A tyrosine, paired with a second one on the same helix, marked the binding site on the target, a DUF4375 domain-containing protein from Oscillospiraceae. The site continued across an aromatic loop to a strand bordered by an exposed arginine.

Target sequence: MKRDLINTFIDCLISETLEDRREWHPLYQQTEETSKQNENLYYLLFECEYHKVMYDESYFLPFGNGFFYLIHEWSESGRDGTIFDGYNLYAQPDSKSKITLLLRDAPELYRLKNAILEKDKLPEDVESFITEFLEA

The starting binder, a 94-residue minibinder with three helices: QRARIAFTADQISNLLNGRMSDLREIIAELEEEDDDDDDEENIESIREIIEEMEELKEDTQDGDSELSSEELNERFHSLFDRAHRYIADYELRQ

Predicted complex (target, then binder):
């Protein structure tokens, strides 16, 4: 039940991003002043020996009074040295709310990242060229 | 060490509350596993961090505290640095 909701949401998010209906911002646009207004970001954006956030490969989406975060992060387990290096999706209903993990390291998050970066879009002249071939 | 975010005493108190809650949940999970000698050492270390966080939280609420805003923030960031490895381990298990 909860997983079905999250899957439906992510599919919708990818589609709306591809359709330019959702404006994602690079995470580096969060400033020190913005972080002071949203202290719960500190739980997410904290950097230390065991955790790093890739600001230039991470994004946030304002929605209502809150945010969604697509975060590329690196973590190392102090117990066995296991490394995480990948994307996680988080939700925050408003700037006073806790930030909740929605989905961890799944192929859908790479599709979302590519949609944000428009990696699947062809240059217009290349698209026209391919279309001409297909119609021939 | 780059510039660190400076929080108000109220913000520090709120962040400590949330992190202590997370750390207590981690202890509960480690106690239920009961399968590794390293778990007991980790539990003890986490309890020490929680105790220090409780002490700092009281300092944020004590009008007679001699700690400056700078000292509160230094202790706050140091405690979160120490806690982060256990948070990272917990997230990896989720």
């Amino acid at each position: 039940m909860k997983r079905d909701l999250i899957n439906t949401f992510i599919d919708c998010l990818i589609s709306e991003t591809l359709e330019d209906r959702r404006e994602w911002h690079p995470l580096y646009q969060q400033t020190e002043e913005t972080s002071k207004q949203n202290e719960n970001l500190y739980y997410l954006l904290f950097e230390c020996e065991y955790h790093k956030v890739m600001y230039d490969e991470s994004y946030f989406l304002p929605f209502g009074n809150g945010f969604f975060y697509l975060i590329h992060e690196w973590s190392e387990s102090g117990r066995d040295g296991t490394i995480f290096d990948g994307y996680n999706l988080y939700a925050q209903p408003d700037s006073k709310s806790k930030i909740t993990l929605l989905l961890r390291d799944a192929p859908e998050l790479y599709r979302l990242k590519n949609a944000i970066l428009e990696k699947d879009k062809l240059p217009e002249d290349v698209e026209s060229f391919i279309t001409e071939f297909l119609e021939a | 060490q780059r510039a660190r975010i400076a929080f108000t005493a109220d913000q520090i108190s709120n962040l400590l509350n949330g992190r202590m809650s997370d750390l207590r949940e981690i202890i509960a999970e480690l106690e239920e596993e009961d399968d590794d000698d390293d778990d007991e050492e980790n539990i003890e270390s986490i309890r020490e961090i929680i105790e220090e966080m409780e002490e700092l939280k009281e300092d944020t609420q004590d009008g007679d505290s001699e700690l400056s805003s700078e000292e509160l923030n230094e202790r706050f960031h140091s405690l979160f640095d120490r806690a982060h490895r256990y948070i990272a381990d917990y997230e990896l298990r989720q």

All structures and outcomes came from computational prediction, and none was confirmed by experiment. Each round mutated the baseline, the best binder so far. Mutated residues belong to the binder, and the partners they touched belong to the target.

## Round 1

Asp89→Glu and Glu91→Ala changed helix 3. Asp89 had hydrogen-bonded to the target's Ser77 and Gly78 backbone, while Glu91 had bonded through its backbone to Arg104 and sat near the like-charged Glu73. With both introduced, the predicted complex was far weaker. No reliable pose emerged. The longer glutamate may have overshot aspartate's partners, though neither mutation was isolated.

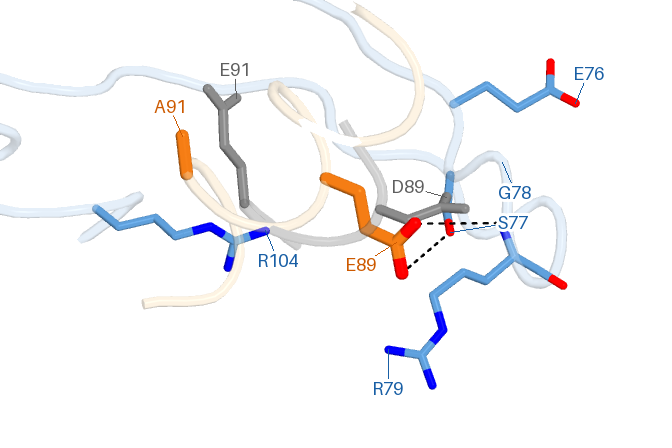
Asp89→Glu and Glu91→Ala near target Ser77, Gly78 and Arg104, with old side chains gray, new ones orange and target residues blue. Only one of the repeated predictions is pictured each time, with dashes for its possible hydrogen bonds; the description keeps to bonds found in a majority of the models.

## Round 2

Leu15→Ile was paired with Arg85→His. Leu15, in helix 1, had rested against the target's Glu39 and Tyr43, and Arg85, in helix 3, against Tyr50 and Gly78. Once both were introduced, the modelled interaction weakened sharply. The binder's placement was uncertain, so altered branching and shorter reach remained only possible causes.

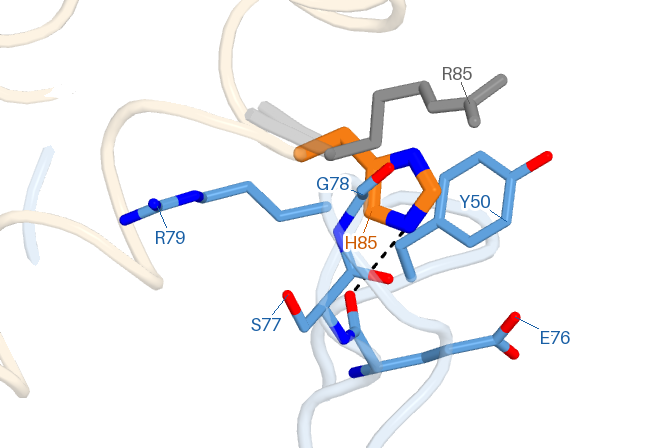
Arg85→His beside target Tyr50 and Gly78.

## Round 3

Asp89→Leu replaced the carboxylate bonded to the target's Ser77 and Gly78. Predicted target engagement fell relative to the baseline. The binder shifted, leucine settled against target Ser75, and the salt bridge from binder Asp39 to target Arg79 disappeared. Aspartate's hydrogen bonds had probably helped position helix 3.

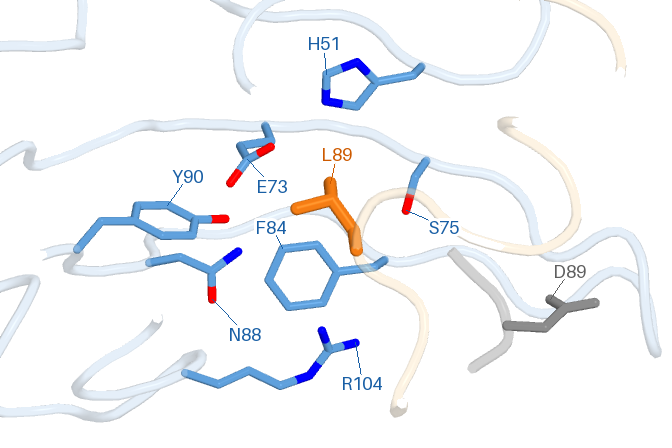
Asp89→Leu near target Ser75 and Arg104, with the old binder overlaid on the new pose.

## Round 4

Gln11→Phe accompanied Leu15→Ile in helix 1. Gln11 had hydrogen-bonded to the target's Glu39 and Lys36 backbone, beside Leu15's contact with Tyr43. With these mutations, the computed complex was much weaker. Its geometry was unresolved. Phenylalanine cannot make glutamine's side-chain bonds, but isoleucine may also have contributed.

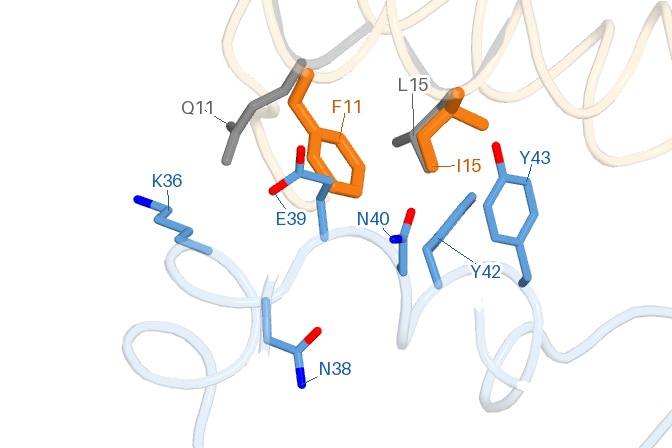
Gln11→Phe and Leu15→Ile near target Lys36, Glu39 and Tyr43, with the variant overlaid on the earlier pose.

## Round 5

Arg93→Gln removed a positive charge near the binder's C-terminus that had sat close to the target's Arg79. Once it was introduced, the predicted interaction weakened. No dependable pose formed. Relieving repulsion should ordinarily help, so the contacts did not explain this result.

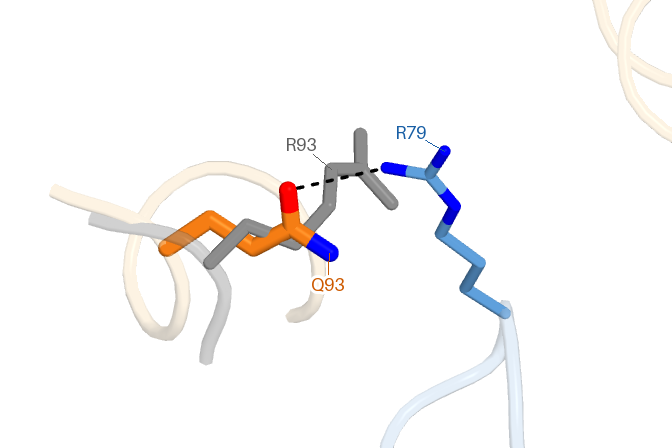
Arg93→Gln beside target Arg79.

## Round 6

Phe80→Tyr added a hydroxyl to a helix 3 ring nestled against the target's Tyr42, Tyr43 and Phe46. Modelled engagement dropped far below the baseline. The model found no convincing arrangement. A hydroxyl is costly to bury, and this aromatic patch may have lacked room for it.

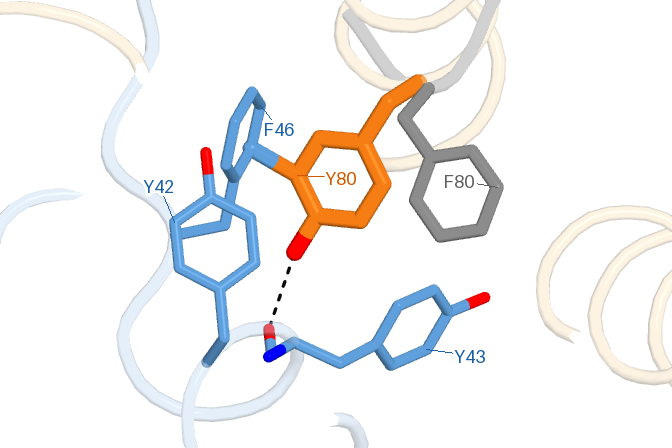
Phe80→Tyr among target Tyr42, Tyr43 and Phe46.

## Round 7

Asp89→Thr put a neutral, branched residue where aspartate had met the target's Ser77, Gly78 and Arg79. With threonine, the predicted complex was weaker. The pose was unreliable, but a hydroxyl plausibly could not replace a carboxylate beside an arginine.

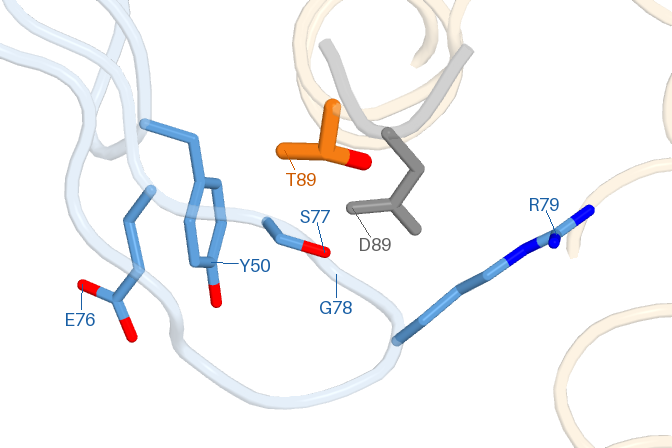
Asp89→Thr near target Ser77, Gly78 and Arg79.

## Round 8

Leu15→Met changed the side chain lying against the target's Glu39 and Tyr43. Once it was introduced, the computed interaction weakened. No trustworthy pose resulted. Methionine is similarly hydrophobic, which suggested that leucine's particular shape mattered.

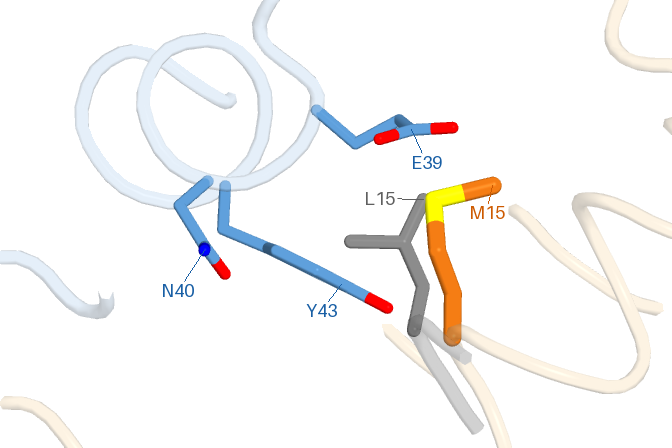
Leu15→Met beside target Glu39 and Tyr43.

## Round 9

Glu33→Ala joined Phe80→Tyr. Glu33, in a loop, had only grazed the target's Arg79, whereas Phe80 had lain against Tyr42, Tyr43 and Phe46. Predicted engagement was greatly reduced relative to the baseline. Placement was again uncertain. Tyrosine alone had done comparable damage, leaving alanine's effect unknown.

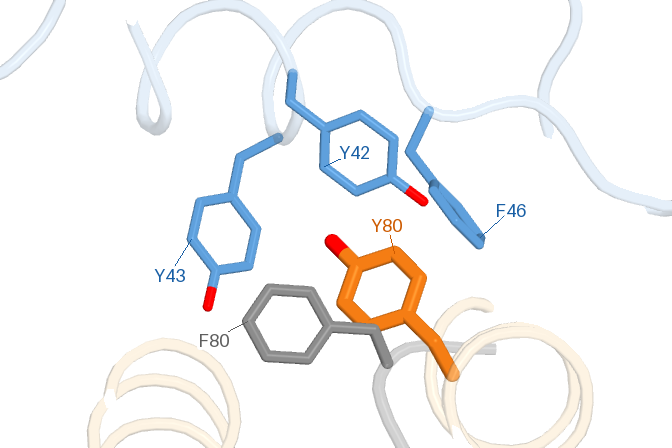
Phe80→Tyr against target Tyr42, Tyr43 and Phe46.

## Round 10

Leu30→His came with Leu92→Tyr. Leu30, in helix 1, had brushed the target's Arg79, and Leu92, in helix 3, had rested on Ser77 and Phe84. With both introduced, the modelled complex was weaker. It lacked a credible pose. Tyrosine may have crowded the strand surface, although histidine could equally have disturbed the binder.

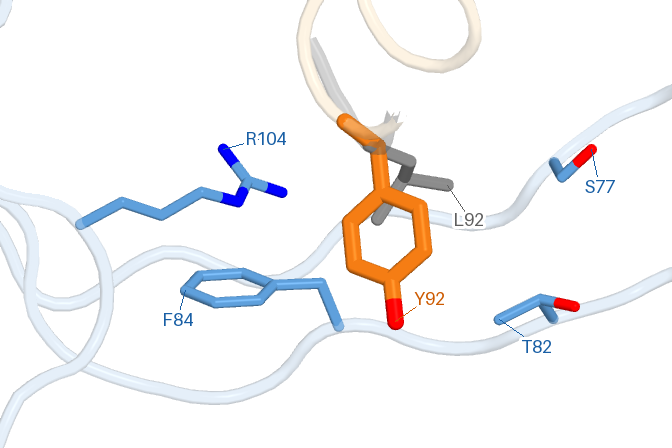
Leu92→Tyr near target Ser77 and Phe84, with the variant overlaid on the earlier pose.

## Round 11

Asp81→Glu and Asp89→Gly altered helix 3, where Asp81 had touched the target's Phe46 and Asp89 had bonded to Ser77 and Gly78. Once both were introduced, the predicted interaction weakened. Glu81 additionally reached target Cys48 and the Gly89 backbone bonded to Arg104, but the binder shifted and its Leu15 left target Tyr43. Losing aspartate 89 was a likely cause, given the earlier substitutions there.

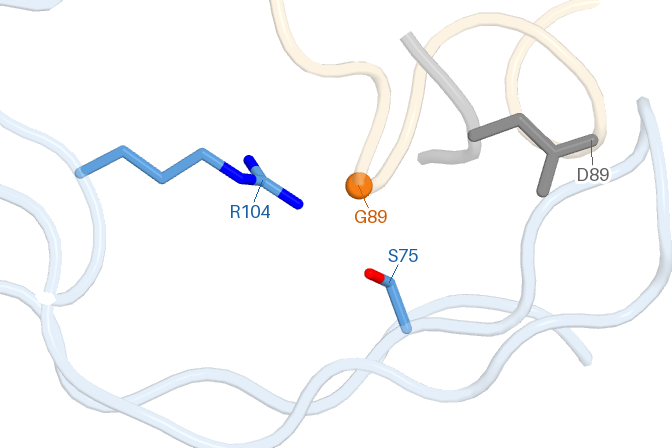
Asp89→Gly near target Ser75 and Arg104, with the old binder overlaid on the new pose.

## Round 12

Ala88→Val enlarged a helix 3 residue that had scarcely reached the target's Tyr50, Ser75 and Glu76. Computed engagement rose far above the baseline. Valine packed against target Phe46 and Tyr50, probably filling a hydrophobic gap that alanine had left open. Binder Asp89 lost some packing, though not its hydrogen bonds. This variant became the baseline.

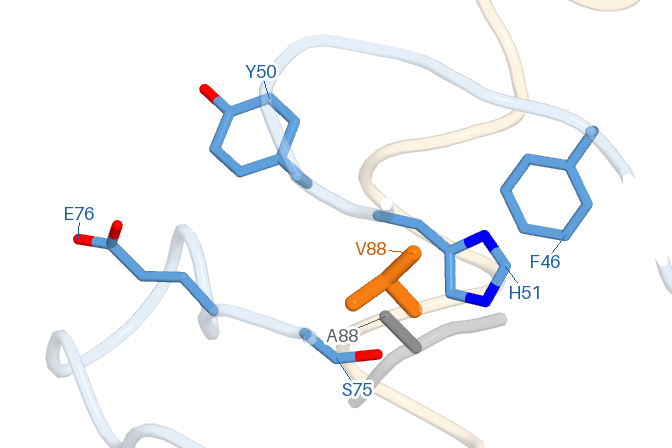
Ala88→Val beside target Phe46 and Tyr50.

## Round 13

Asn14→Ser was combined with Phe80→Tyr. Asn14, in helix 1, had skimmed the target's Glu39 and Tyr43, while Phe80 had contacted Tyr42 and Tyr43. With this pair, the predicted complex was far weaker. Ser14 made no lasting contact. Tyr80 bonded to the target's Tyr43 backbone, but the binder moved and its Val88 left target Phe46 and Tyr50. Accommodating the hydroxyl may have cost better packing elsewhere.

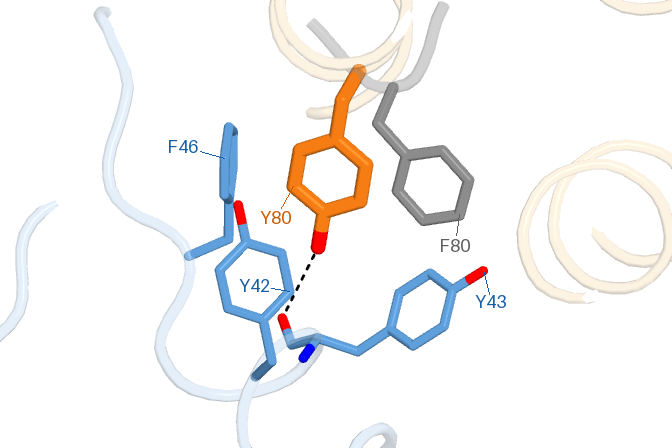
Phe80→Tyr near target Tyr42, Tyr43 and Phe46.

## Round 14

His77→Phe and Phe80→Met changed successive turns of helix 3. His77 had hydrogen-bonded to the target's Tyr42, and Phe80 had packed against Tyr42 and Tyr43. Once both were introduced, the modelled interaction strengthened. Both new side chains lay against Tyr42, which also gained packing from binder Leu15 and a hydrogen bond from binder His84. A nonpolar ring and a flexible methionine perhaps enclosed that tyrosine better. The pair was carried forward, their separate effects unknown.

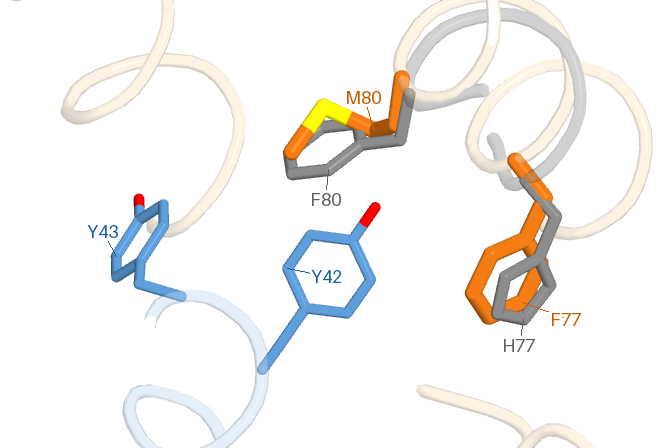
His77→Phe and Phe80→Met beside target Tyr42 and Tyr43.

## Round 15

His84→Asn was paired with Arg85→Lys in helix 3. His84 had bonded to the target's Tyr42 and touched Phe46 and Cys48, while Arg85 had leaned on Tyr50. Predicted engagement improved on the baseline. Asn84 kept the packing without the hydrogen bond, and Lys85 touched target Gly78 as well as Tyr50. Slimmer side chains may have suited these loops, though the contacts explained little. Both mutations entered the baseline.

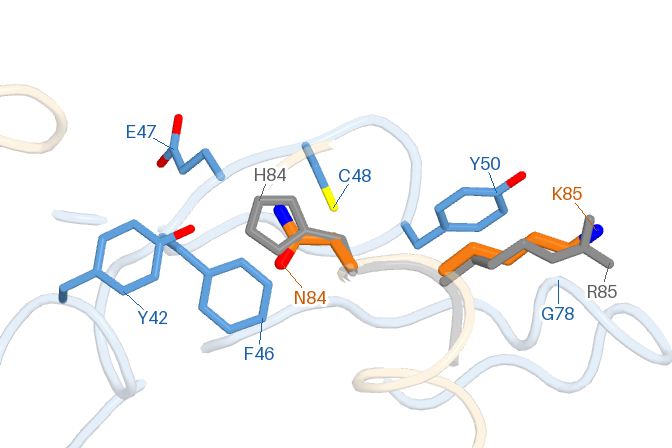
His84→Asn and Arg85→Lys near target Phe46, Cys48, Tyr50 and Gly78.

## Round 16

Ile5→Glu charged an N-terminal loop residue that had packed against the target's Ser35 and Lys36. With glutamate, the computed complex was weaker. Glu5 lay against target Ser35 and Glu32, where like charges may have repelled. Farther away, binder Lys85 lost its contacts with target Tyr50 and Gly78.

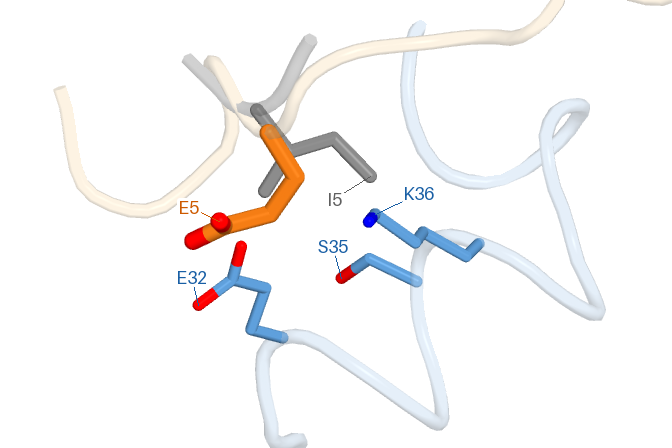
Ile5→Glu near target Glu32, Ser35 and Lys36.

## Round 17

Arg2→Leu accompanied Arg19→Leu. Arg2, in the N-terminal loop, had grazed the target's Tyr55, and Arg19, in helix 1, had rested on Tyr43. Once both were introduced, the predicted interaction weakened greatly. Leu2 reached target Tyr42, Leu45 and Tyr55, and Leu19 stayed on Tyr43, but binder Leu15 lost both Tyr42 and Tyr43. The new packing may have displaced a more valuable contact.

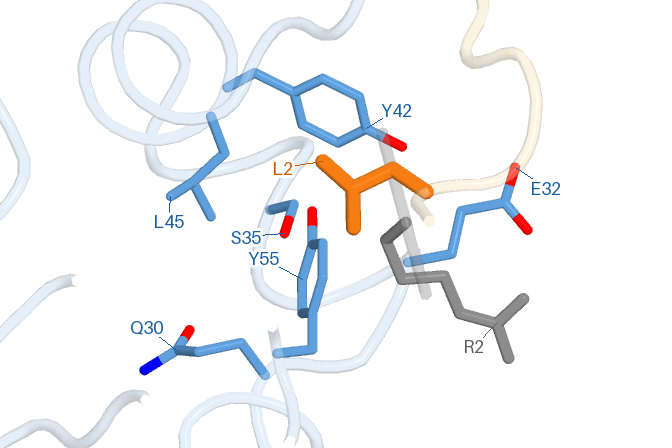
Arg2→Leu near target Tyr42, Leu45 and Tyr55.

## Round 18

Gly18→Leu came with Glu40→Ile. Gly18, in helix 1, had lightly touched the target's Tyr43, while Glu40, in helix 2, had no persistent partner. Modelled engagement fell far below the baseline. Leu18 packed on Tyr43 and bonded to it through the backbone, Ile40 stayed clear of the target, and binder Leu15 lost target Tyr42. Crowding was possible, as was a disturbance within the binder.

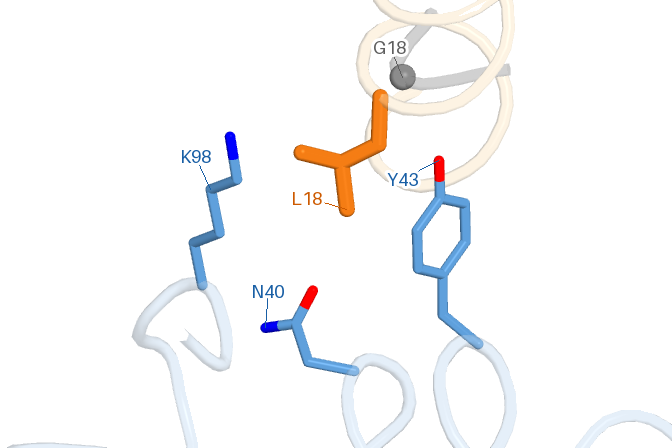
Gly18→Leu near target Asn40 and Tyr43.

## The resulting design

The best design came from round 15 and carried His77→Phe, Phe80→Met, His84→Asn, Arg85→Lys and Ala88→Val. It was predicted to bind far better than the start, with a confidently modelled interface.

Final sequence: QRARIAFTADQISNLLNGRMSDLREIIAELEEEDDDDDDEENIESIREIIEEMEELKEDTQDGDSELSSEELNERFFSLMDRANKYIVDYELRQ

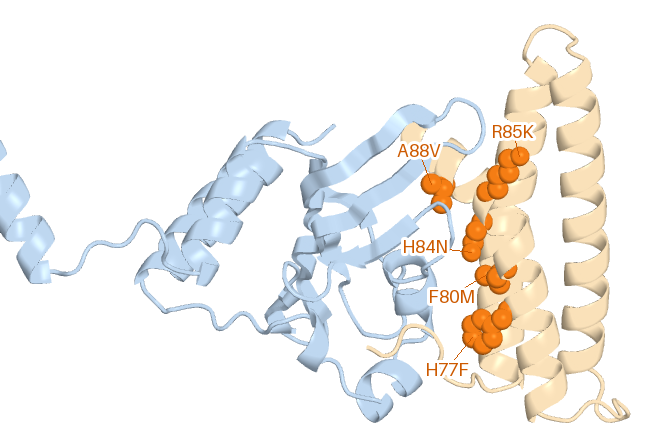
The final complex, with the target pale blue, the binder pale orange and side chains that differ from the start as orange spheres.

## What the target wants

The predictions favored nonpolar packing on the target's aromatic residues. The clearest case was a compact hydrophobic side chain, valine, at binder position 88 against target Phe46 and Tyr50. Around target Tyr42, they favored binder Leu15 with the Phe77 and Met80 pair, and along the neighboring loops, binder Asn84 with Lys85.

Polar and charged contacts framed this core. Binder Asp89 bonded to target Ser77, binder Gln11 and Asn14 to target Glu39, and binder Glu33 and Asp39 formed salt bridges with target Arg79. Binder Arg93 ended up paired with target Asp80 and appeared worth keeping.

The predictions disfavored tyrosine at binder position 80, glutamate at position 5, and every tested replacement of Leu15 or Asp89. New contacts at the rim did not pay when they came with weaker packing of binder Leu15 or Val88 against the target's aromatic rings.